# Reshaping a nanobody against a DksA/TraR zinc finger protein

The starting design is a 116-residue nanobody modelled against a bacterial zinc finger DksA/TraR C4-type domain-containing protein. Every structure and binding outcome here is a computed prediction, with nothing measured in an assay.

Target sequence: MARDLAVSTLERFRKRLEEEQVRLGEIIRDIEAEREEVRLTETSSDRSPDPNTAEGGSLAFEMEKELSLWQNTQDILAMVEESLSRIDEGTYGKCEVCGGSIPVARLDALPYTKLCVDCAASRR

Starting nanobody: QVQLQESGGGLVQAGGSLRLSCAASGNISSEDEMGWYRQAPGKEREFVAGIAGDITWYADSVKGRFTISRDNAKNTVYLQMNSLKPEDTAVYYCAAILVLDEYTYWGQGTQVTVSS

Backbone model:
Amino acid sequence: MARDLAVSTLERFRKRLEEEQVRLGEIIRDIEAEREEVRLTETSSDRSPDPNTAEGGSLAFEMEKELSLWQNTQDILAMVEESLSRIDEGTYGKCEVCGGSIPVARLDALPYTKLCVDCAASRR
Amino acid sequence: QVQLQESGGGLVQAGGSLRLSCAASGNISSEDEMGWYRQAPGKEREFVAGIAGDITWYADSVKGRFTISRDNAKNTVYLQMNSLKPEDTAVYYCAAILVLDEYTYWGQGTQVTVSS
């Protein structure tokens, strides 16, 4: 049963999570570099673009999209890092609510999930 | 927000087949988890099948008889139920379980009745 995953299985998930951590970090770095570039181009103006103009409205919309992507990426990265910690602690693959096993196929689909199928379905 | 609409339930003889559909609308992607759960009268709701991306998983009681699939163009998840048994009689619920959300979204349920 998947209660205590084999060492080779844990190392497969560790490698996958580490690759995801690198990928997510790159996305975050790219967003932050793009925002810094926007900040520097605003140094000729003491104020942010006016969202009530066509130019300011378009820029405000782009900034909102980037903030959402940045936040979602940060949230997923936190879950990836927690999953790596759970591998180190020996709790990876066990539901954090009930202690039951998470199906390996579900971990293959969602490597950073902390909940079994029943506890995930009961979330509020 | 996500809205789910199930269809395809009904009465069928033991050994027969049914295909349930769950049309999803709202902010959901093919990478989000969807699944089927069922609840027989007087029993707790139990997991039946799940899908995320191209990966599927099943409760032991239905392995080899039920198949979950997804049509991303229609944003619809299916449950093909073959070799039905009277113990499969239940209300079947579609669920969407979003990793970044604190909620599980449920459909209204569709009745499946398997007569002997």

Numbering runs sequentially along each chain rather than following an antibody scheme.

The binder's CDR2 residues A52, I55 and W57 cover a patch spanning target A105 to L110, and E33 in CDR1 forms a salt bridge with target R106. Framework residues Y37, F47 and W106 rest against target V117 and A121. CDR3 reaches from the target helix carrying N72, I76 and M79 to the target's tail at R123 and R124.

Each candidate is built from the incumbent, the best design so far, and compared with it.

## V99E

Q: True or false: V99E strengthens predicted binding to the target.

A: True, predicted binding improves. In CDR3, V99 only rests against target M79 and Y112. Glutamate gives up Y112 but keeps M79, forms a salt bridge with target R106, and hydrogen bonds to target T113 and the K114 backbone. Its carboxylate probably satisfies polar partners that valine cannot. This candidate becomes the incumbent.

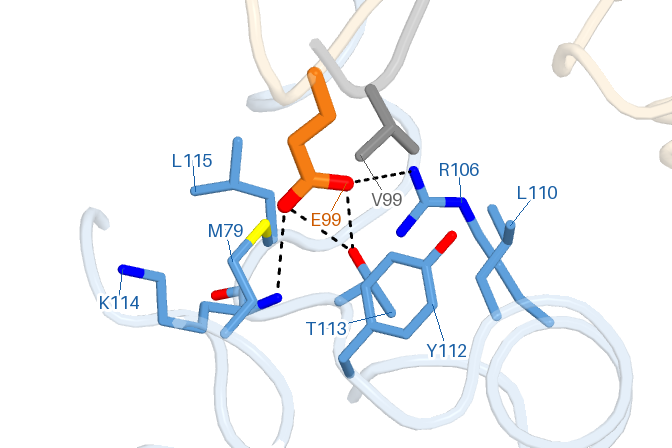
V99E beside target M79, R106, L110 and Y112 to L115, with the old side chain gray, the new one orange and target residues blue. Only one of the repeated predictions is pictured each time, with dashes for its possible hydrogen bonds; the description keeps to bonds found in a majority of the models.

## I97T and T104Q

Q: Would the nanobody bind better or worse after I97T and T104Q?

A: Far worse, by prediction. In the incumbent's CDR3, I97 lies against target A120, while T104 touches target A121 and hydrogen bonds to the backbones of A120 and R123. The candidate cannot be placed reliably, so its contacts are unknown. Either polar replacement might disturb the fit against these alanines, and neither is kept.

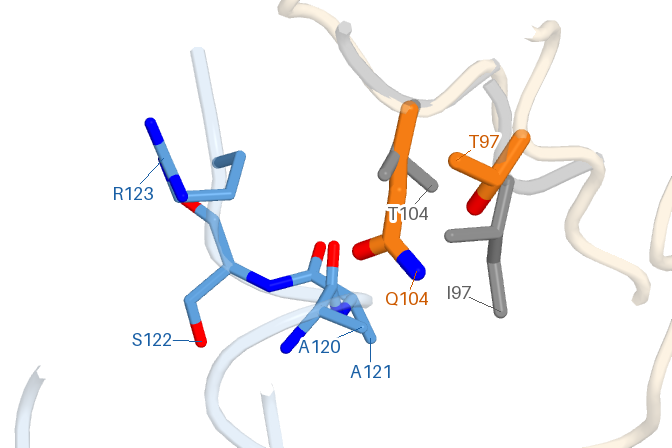
I97T and T104Q, laid onto the earlier design's pose, near target A120 to R123.

## E102Q and Y103A

Q: How should the candidate with E102Q and Y103A rank against the incumbent?

A: About level in predicted binding, so the incumbent stays. CDR3 loses the salt bridge from E102 to target R123 and the packing of Y103 against target R124. Binder E99 picks up a salt bridge to R123, though it and L100 shed other contacts. That may compensate, or the original contacts with the tail may matter little.

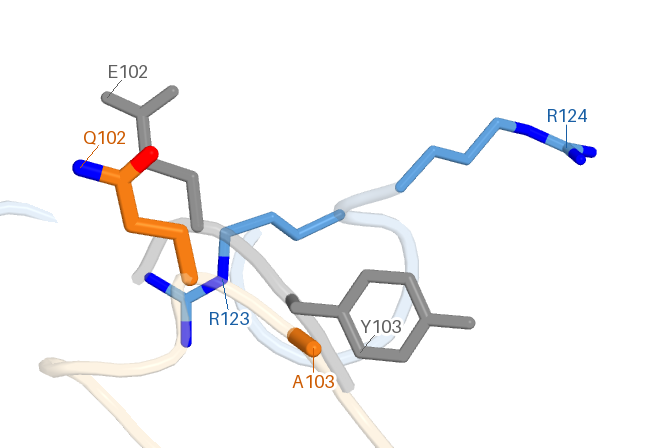
E102Q and Y103A beside target R123 and R124.

## I55E and E102Q

Q: Which binds more tightly, the incumbent or the candidate with I55E and E102Q?

A: Neither; their predictions look equivalent, and the incumbent stays. In CDR2, E55 still meets target D108 and A109, but loses A105 and brings a negative charge near that of D108. Q102 touches target R123 without a salt bridge. New packing of binder E33 against target R106, and binder W57 against target P103, may offset these costs.

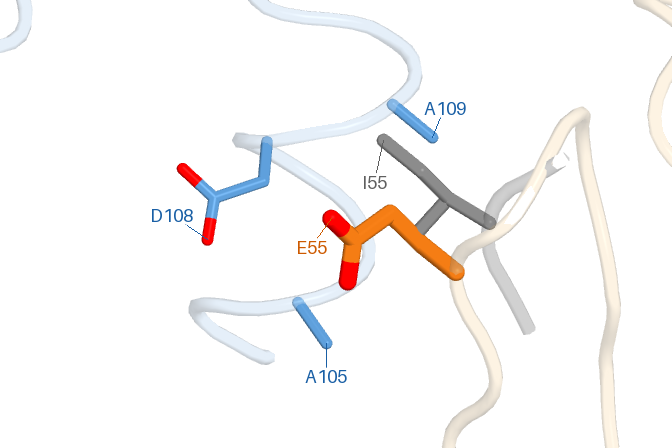
I55E beside target A105, D108 and A109.

## E33I and Y103Q

Q: True or false: E33I with Y103Q tightens binding.

A: False; predicted binding gets far weaker, and both are dropped. E33 in CDR1 pairs with target R106 and touches L110, while Y103 in CDR3 leans on target R124. No dependable arrangement emerges for the candidate. Since alanine is tolerated at binder position 103 alongside E102Q, the missing charge at 33 is the likelier cause, though it is not isolated.

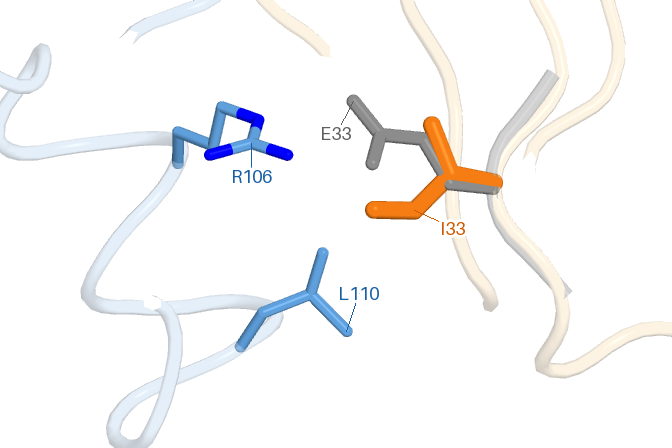
E33I, laid onto the earlier design's pose, near target R106 and L110.

## W57A and E99F

Q: Is binding expected to be better or worse after W57A and E99F?

A: Much worse, as modelled, so the incumbent stands. W57 in CDR2 covers target A105, R106 and A109, and binder E99 pairs with that same arginine. Alanine removes the broad ring and phenylalanine removes the charge, plausibly undoing two holds on one patch. The candidate's position is too uncertain to read new contacts.

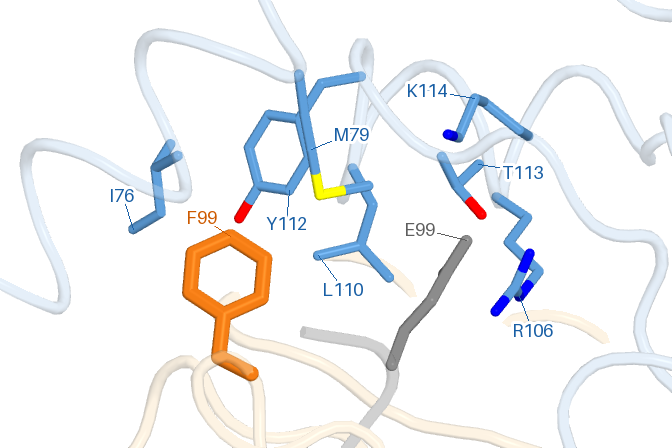
E99F, laid onto the earlier design's pose, near target I76, M79, R106, L110 and Y112 to K114.

## W57F

Q: Where does W57F alone rank against the incumbent?

A: Far below it in predicted binding, and tryptophan stays. Phenylalanine still meets target A105 and R106, but touches V117 in place of A109. An aromatic ring alone is apparently not enough here. Tryptophan's larger double ring probably covers this stretch of helix, with its small alanine side chains, more completely.

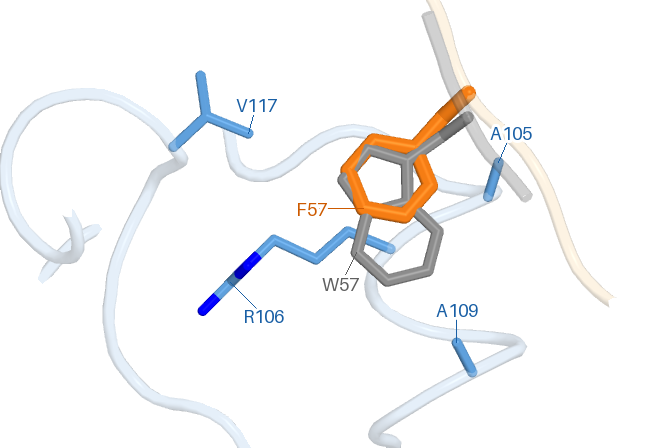
W57F beside target A105, R106, A109 and V117.

## I97V

Q: Compare the I97V candidate with the incumbent: which holds the target more tightly?

A: The incumbent is predicted to, and it remains. Valine is one carbon smaller and only grazes target A120, where isoleucine sits snugly, and R106. Elsewhere in CDR3, E99 loses its hydrogen bond to the target K114 backbone and E102 parts from target R123. Isoleucine's bulk may help position the whole loop.

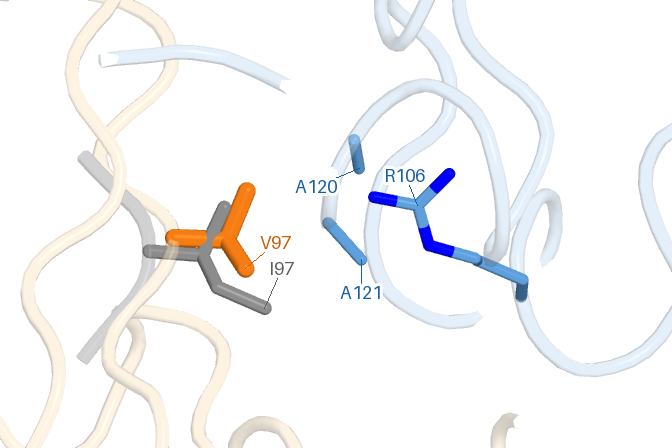
I97V beside target R106, A120 and A121.

## W57F and E99V

Q: True or false: W57F with E99V improves binding.

A: False; modelled binding is far weaker, and neither is kept. The candidate finds no trustworthy placement. It shrinks the ring over target A105, R106 and A109 and removes the carboxylate that engages target R106, T113 and K114. Designs carrying F57 or V99 rank lower in separate comparisons, so both probably contribute.

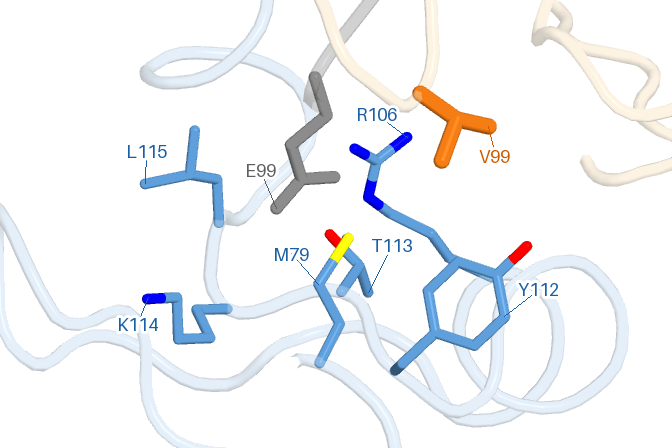
E99V near target M79, R106 and Y112 to L115.

## L100Q and D101R

Q: Would the nanobody bind better or worse after L100Q and D101R?

A: Better, as modelled. In CDR3, Q100 preserves leucine's packing against target D75 and I76 and adds a hydrogen bond to target N72. Binder D101 has no steady contact in the incumbent, and R101 merely brushes N72. The new hydrogen bond may help, as may a positive charge near acidic D75, but their shares cannot be separated. Both replacements enter the incumbent, joining E99.

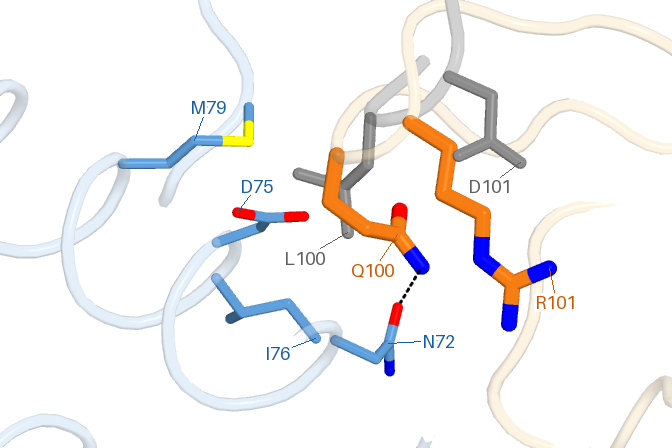
L100Q and D101R beside target N72, D75, I76 and M79.

## A52V and R101F

Q: How does the candidate with A52V and R101F rank against the incumbent?

A: Below it in computed binding, so it is set aside. In CDR2, V52 keeps alanine's contact with target L110 and adds A109, while binder I55 loses target D108. F101, like arginine, only skims target N72. Valine may nudge CDR2 out of place, or the lost positive charge may matter; the contacts do not settle which.

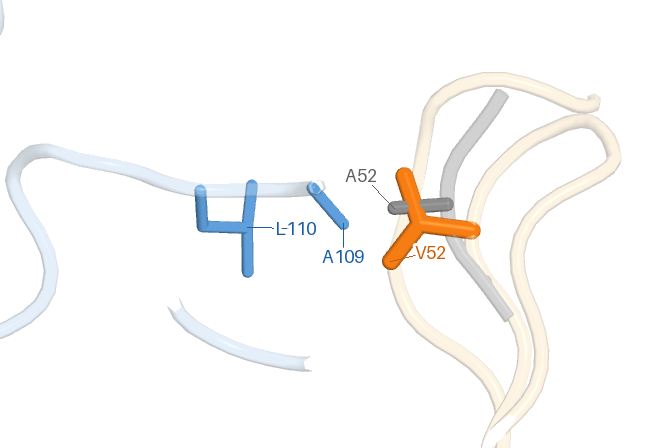
A52V beside target A109 and L110.

## E99V and Q100L

Q: Which is the tighter binder, the candidate with E99V and Q100L or the incumbent?

A: The prediction favors the incumbent, which stays. Back at valine, binder position 99 keeps only target M79, losing L115 and the polar links to R106, T113 and K114. L100 keeps target I76 but loses N72 and D75. Hydrophobic packing alone seems a poorer match for this partly polar surface.

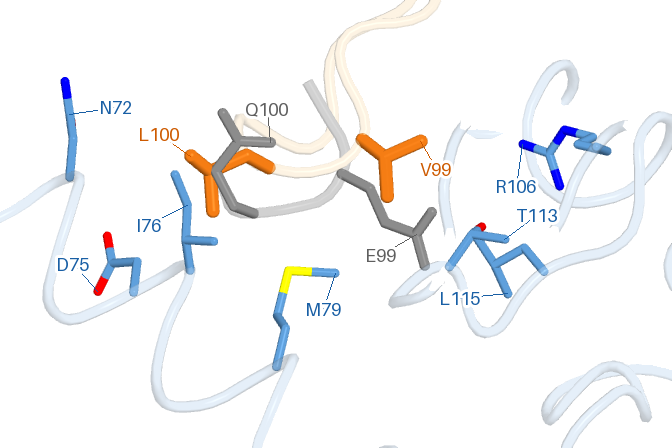
E99V and Q100L beside target N72, D75, I76, M79, R106, T113 and L115.

## E99Y and Q100V

Q: True or false: E99Y with Q100V strengthens binding.

A: False; binding is predicted to weaken, and the incumbent holds. Y99 lies against target M79, Y112, T113 and L115 and still bonds to the K114 backbone, but lacks the R106 salt bridge and T113 hydrogen bond. V100 touches target I76 and M79 and cannot make glutamine's bond to N72. The new packing apparently does not repay the lost polar interactions.

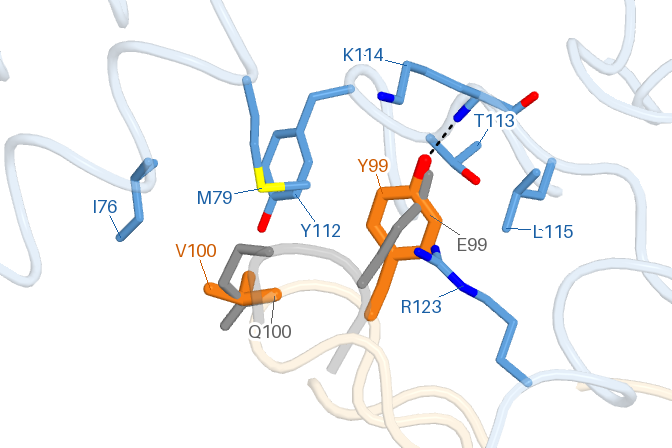
E99Y and Q100V beside target I76, M79, Y112 to L115 and R123.

## W57Y and E99Y

Q: Does the nanobody fare better or worse with W57Y and E99Y?

A: Far worse in predicted binding, and both are discarded. The modelled complex is too uncertain to show what either tyrosine touches. Losing tryptophan's coverage of target A105, R106 and A109 together with glutamate's salt bridge to R106 is a plausible cause, in line with the earlier paired replacements at these positions.

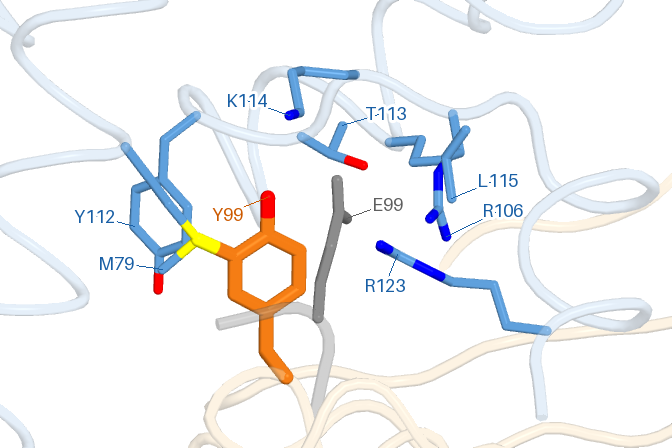
E99Y near target M79, R106, Y112 to L115 and R123.

## T104V

Q: Where should T104V be placed relative to the incumbent?

A: Roughly level in predicted binding, so the incumbent is unchanged. Valine resembles threonine in shape, with a methyl in place of the hydroxyl. This CDR3 position keeps its contact with target A121 but loses the hydrogen bond to the A120 backbone, and binder I97 slips off A121. That hydrogen bond appears dispensable.

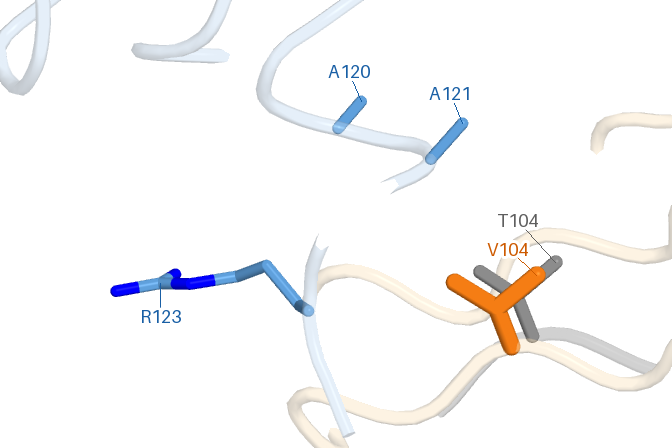
T104V beside target A120, A121 and R123.

## G53S and T104V

Q: Compare the candidate carrying G53S and T104V with the incumbent: which binds more tightly?

A: The candidate, by prediction. V104 again lacks the bond to target A120, and now rests against target R123 as well as A121. Position 53 in CDR2 has no lasting target contact as glycine or serine. Because T104V alone is level, the gain seems to need S53, by itself or with V104. Serine might restrain the loop, but the contacts do not explain its effect. Both replacements pass into the incumbent.

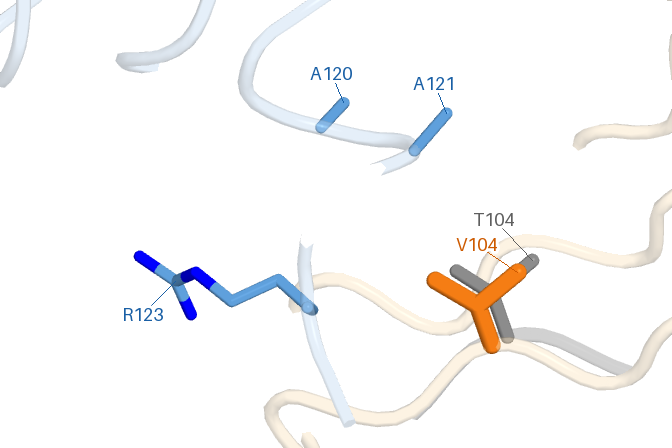
T104V with target A120, A121 and R123.

## M34L and Y103V

Q: True or false: M34L with Y103V makes binding stronger.

A: False; predicted binding is essentially unchanged, and neither is adopted. Position 34 in CDR1 makes no steady contact with either side chain. In CDR3, V103 gives up tyrosine's contact with target R124, again suggesting that this contact at the target's very end contributes little.

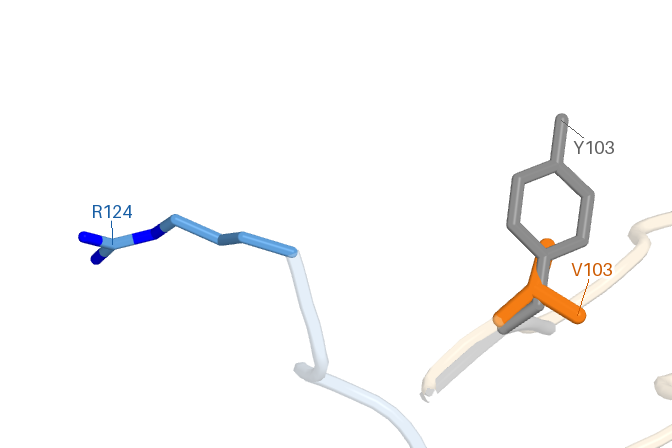
Y103V beside target R124.

## W57Y and R101G

Q: Should binding be better or worse after W57Y and R101G?

A: Much worse, as computed, so the incumbent stays. Like phenylalanine, Y57 keeps target A105 and R106 but trades A109 for V117. In this incumbent, R101 touches target N72 and forms a salt bridge with D75; glycine does neither. Binder E99 also loses its packing against target M79, its R106 salt bridge and its T113 hydrogen bond. The smaller ring is a likely cause, though glycine may also loosen CDR3.

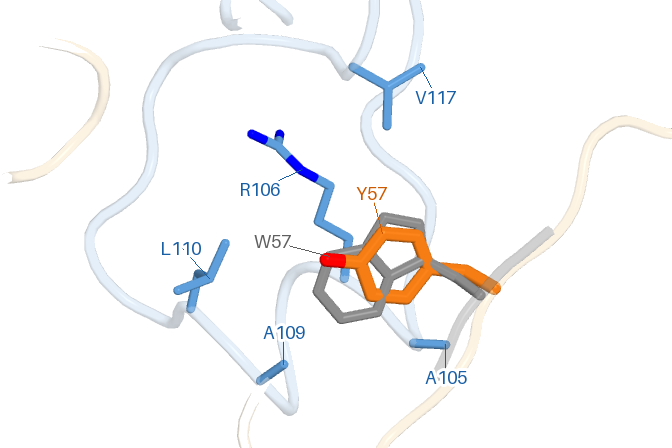
W57Y beside target A105, R106, A109, L110 and V117.

## W57L and R101S

Q: How should the candidate with W57L and R101S be ranked?

A: Far below the incumbent in predicted binding, and it is not kept. No reliable binding geometry emerges. Leucine probably cannot match tryptophan's flat surface over target A105, R106 and A109, and serine cannot form a salt bridge with target D75. Either loss or both could be responsible.

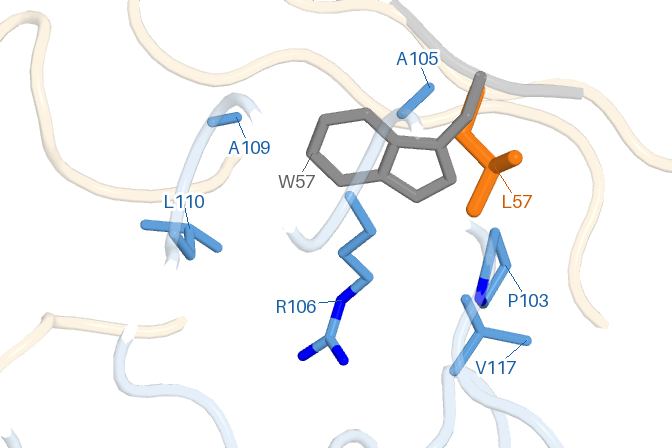
W57L, laid onto the earlier design's pose, near target P103, A105, R106, A109, L110 and V117.

## What this target wants from a binder

The best design overall carries G53S, V99E, L100Q, D101R and T104V. Its predicted binding is far better than that of the starting design, and its interface is modelled with moderate confidence.

Final nanobody: QVQLQESGGGLVQAGGSLRLSCAASGNISSEDEMGWYRQAPGKEREFVAGIASDITWYADSVKGRFTISRDNAKNTVYLQMNSLKPEDTAVYYCAAILEQREYVYWGQGTQVTVSS

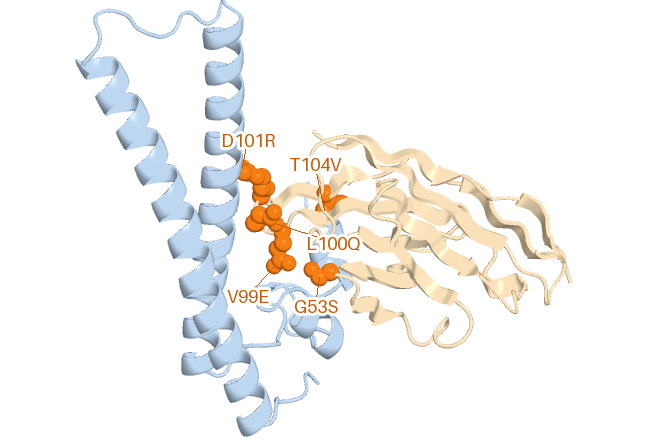
The whole final complex, with the target pale blue, the binder pale orange and side chains that differ from the start as orange spheres.

The predictions favor a binder that surrounds target R106. They call for tryptophan at binder position 57, covering target A105, R106 and A109, and glutamate at 99, pairing with R106 while hydrogen bonding to target T113 and K114. Glutamate at binder position 33 probably matters too, although it is only replaced as part of a pair.

Around that core, the predictions prefer isoleucine at binder position 97, against target A120. They also favor Q100 with R101, offering a hydrogen bond and a positive charge to the target helix at N72 and D75, and binder S53 with V104, for less clear reasons. The framework's Y37, F47 and W106 stay against target V117 and A121 but go untested. Binder positions 55, 102 and 103 appear more forgiving.

Above all, the predictions argue against a smaller side chain at binder position 57, even an aromatic one. They also disfavor trading the carboxylate at 99, and probably at 33, for a hydrophobic or aromatic group, and trimming the isoleucine at 97.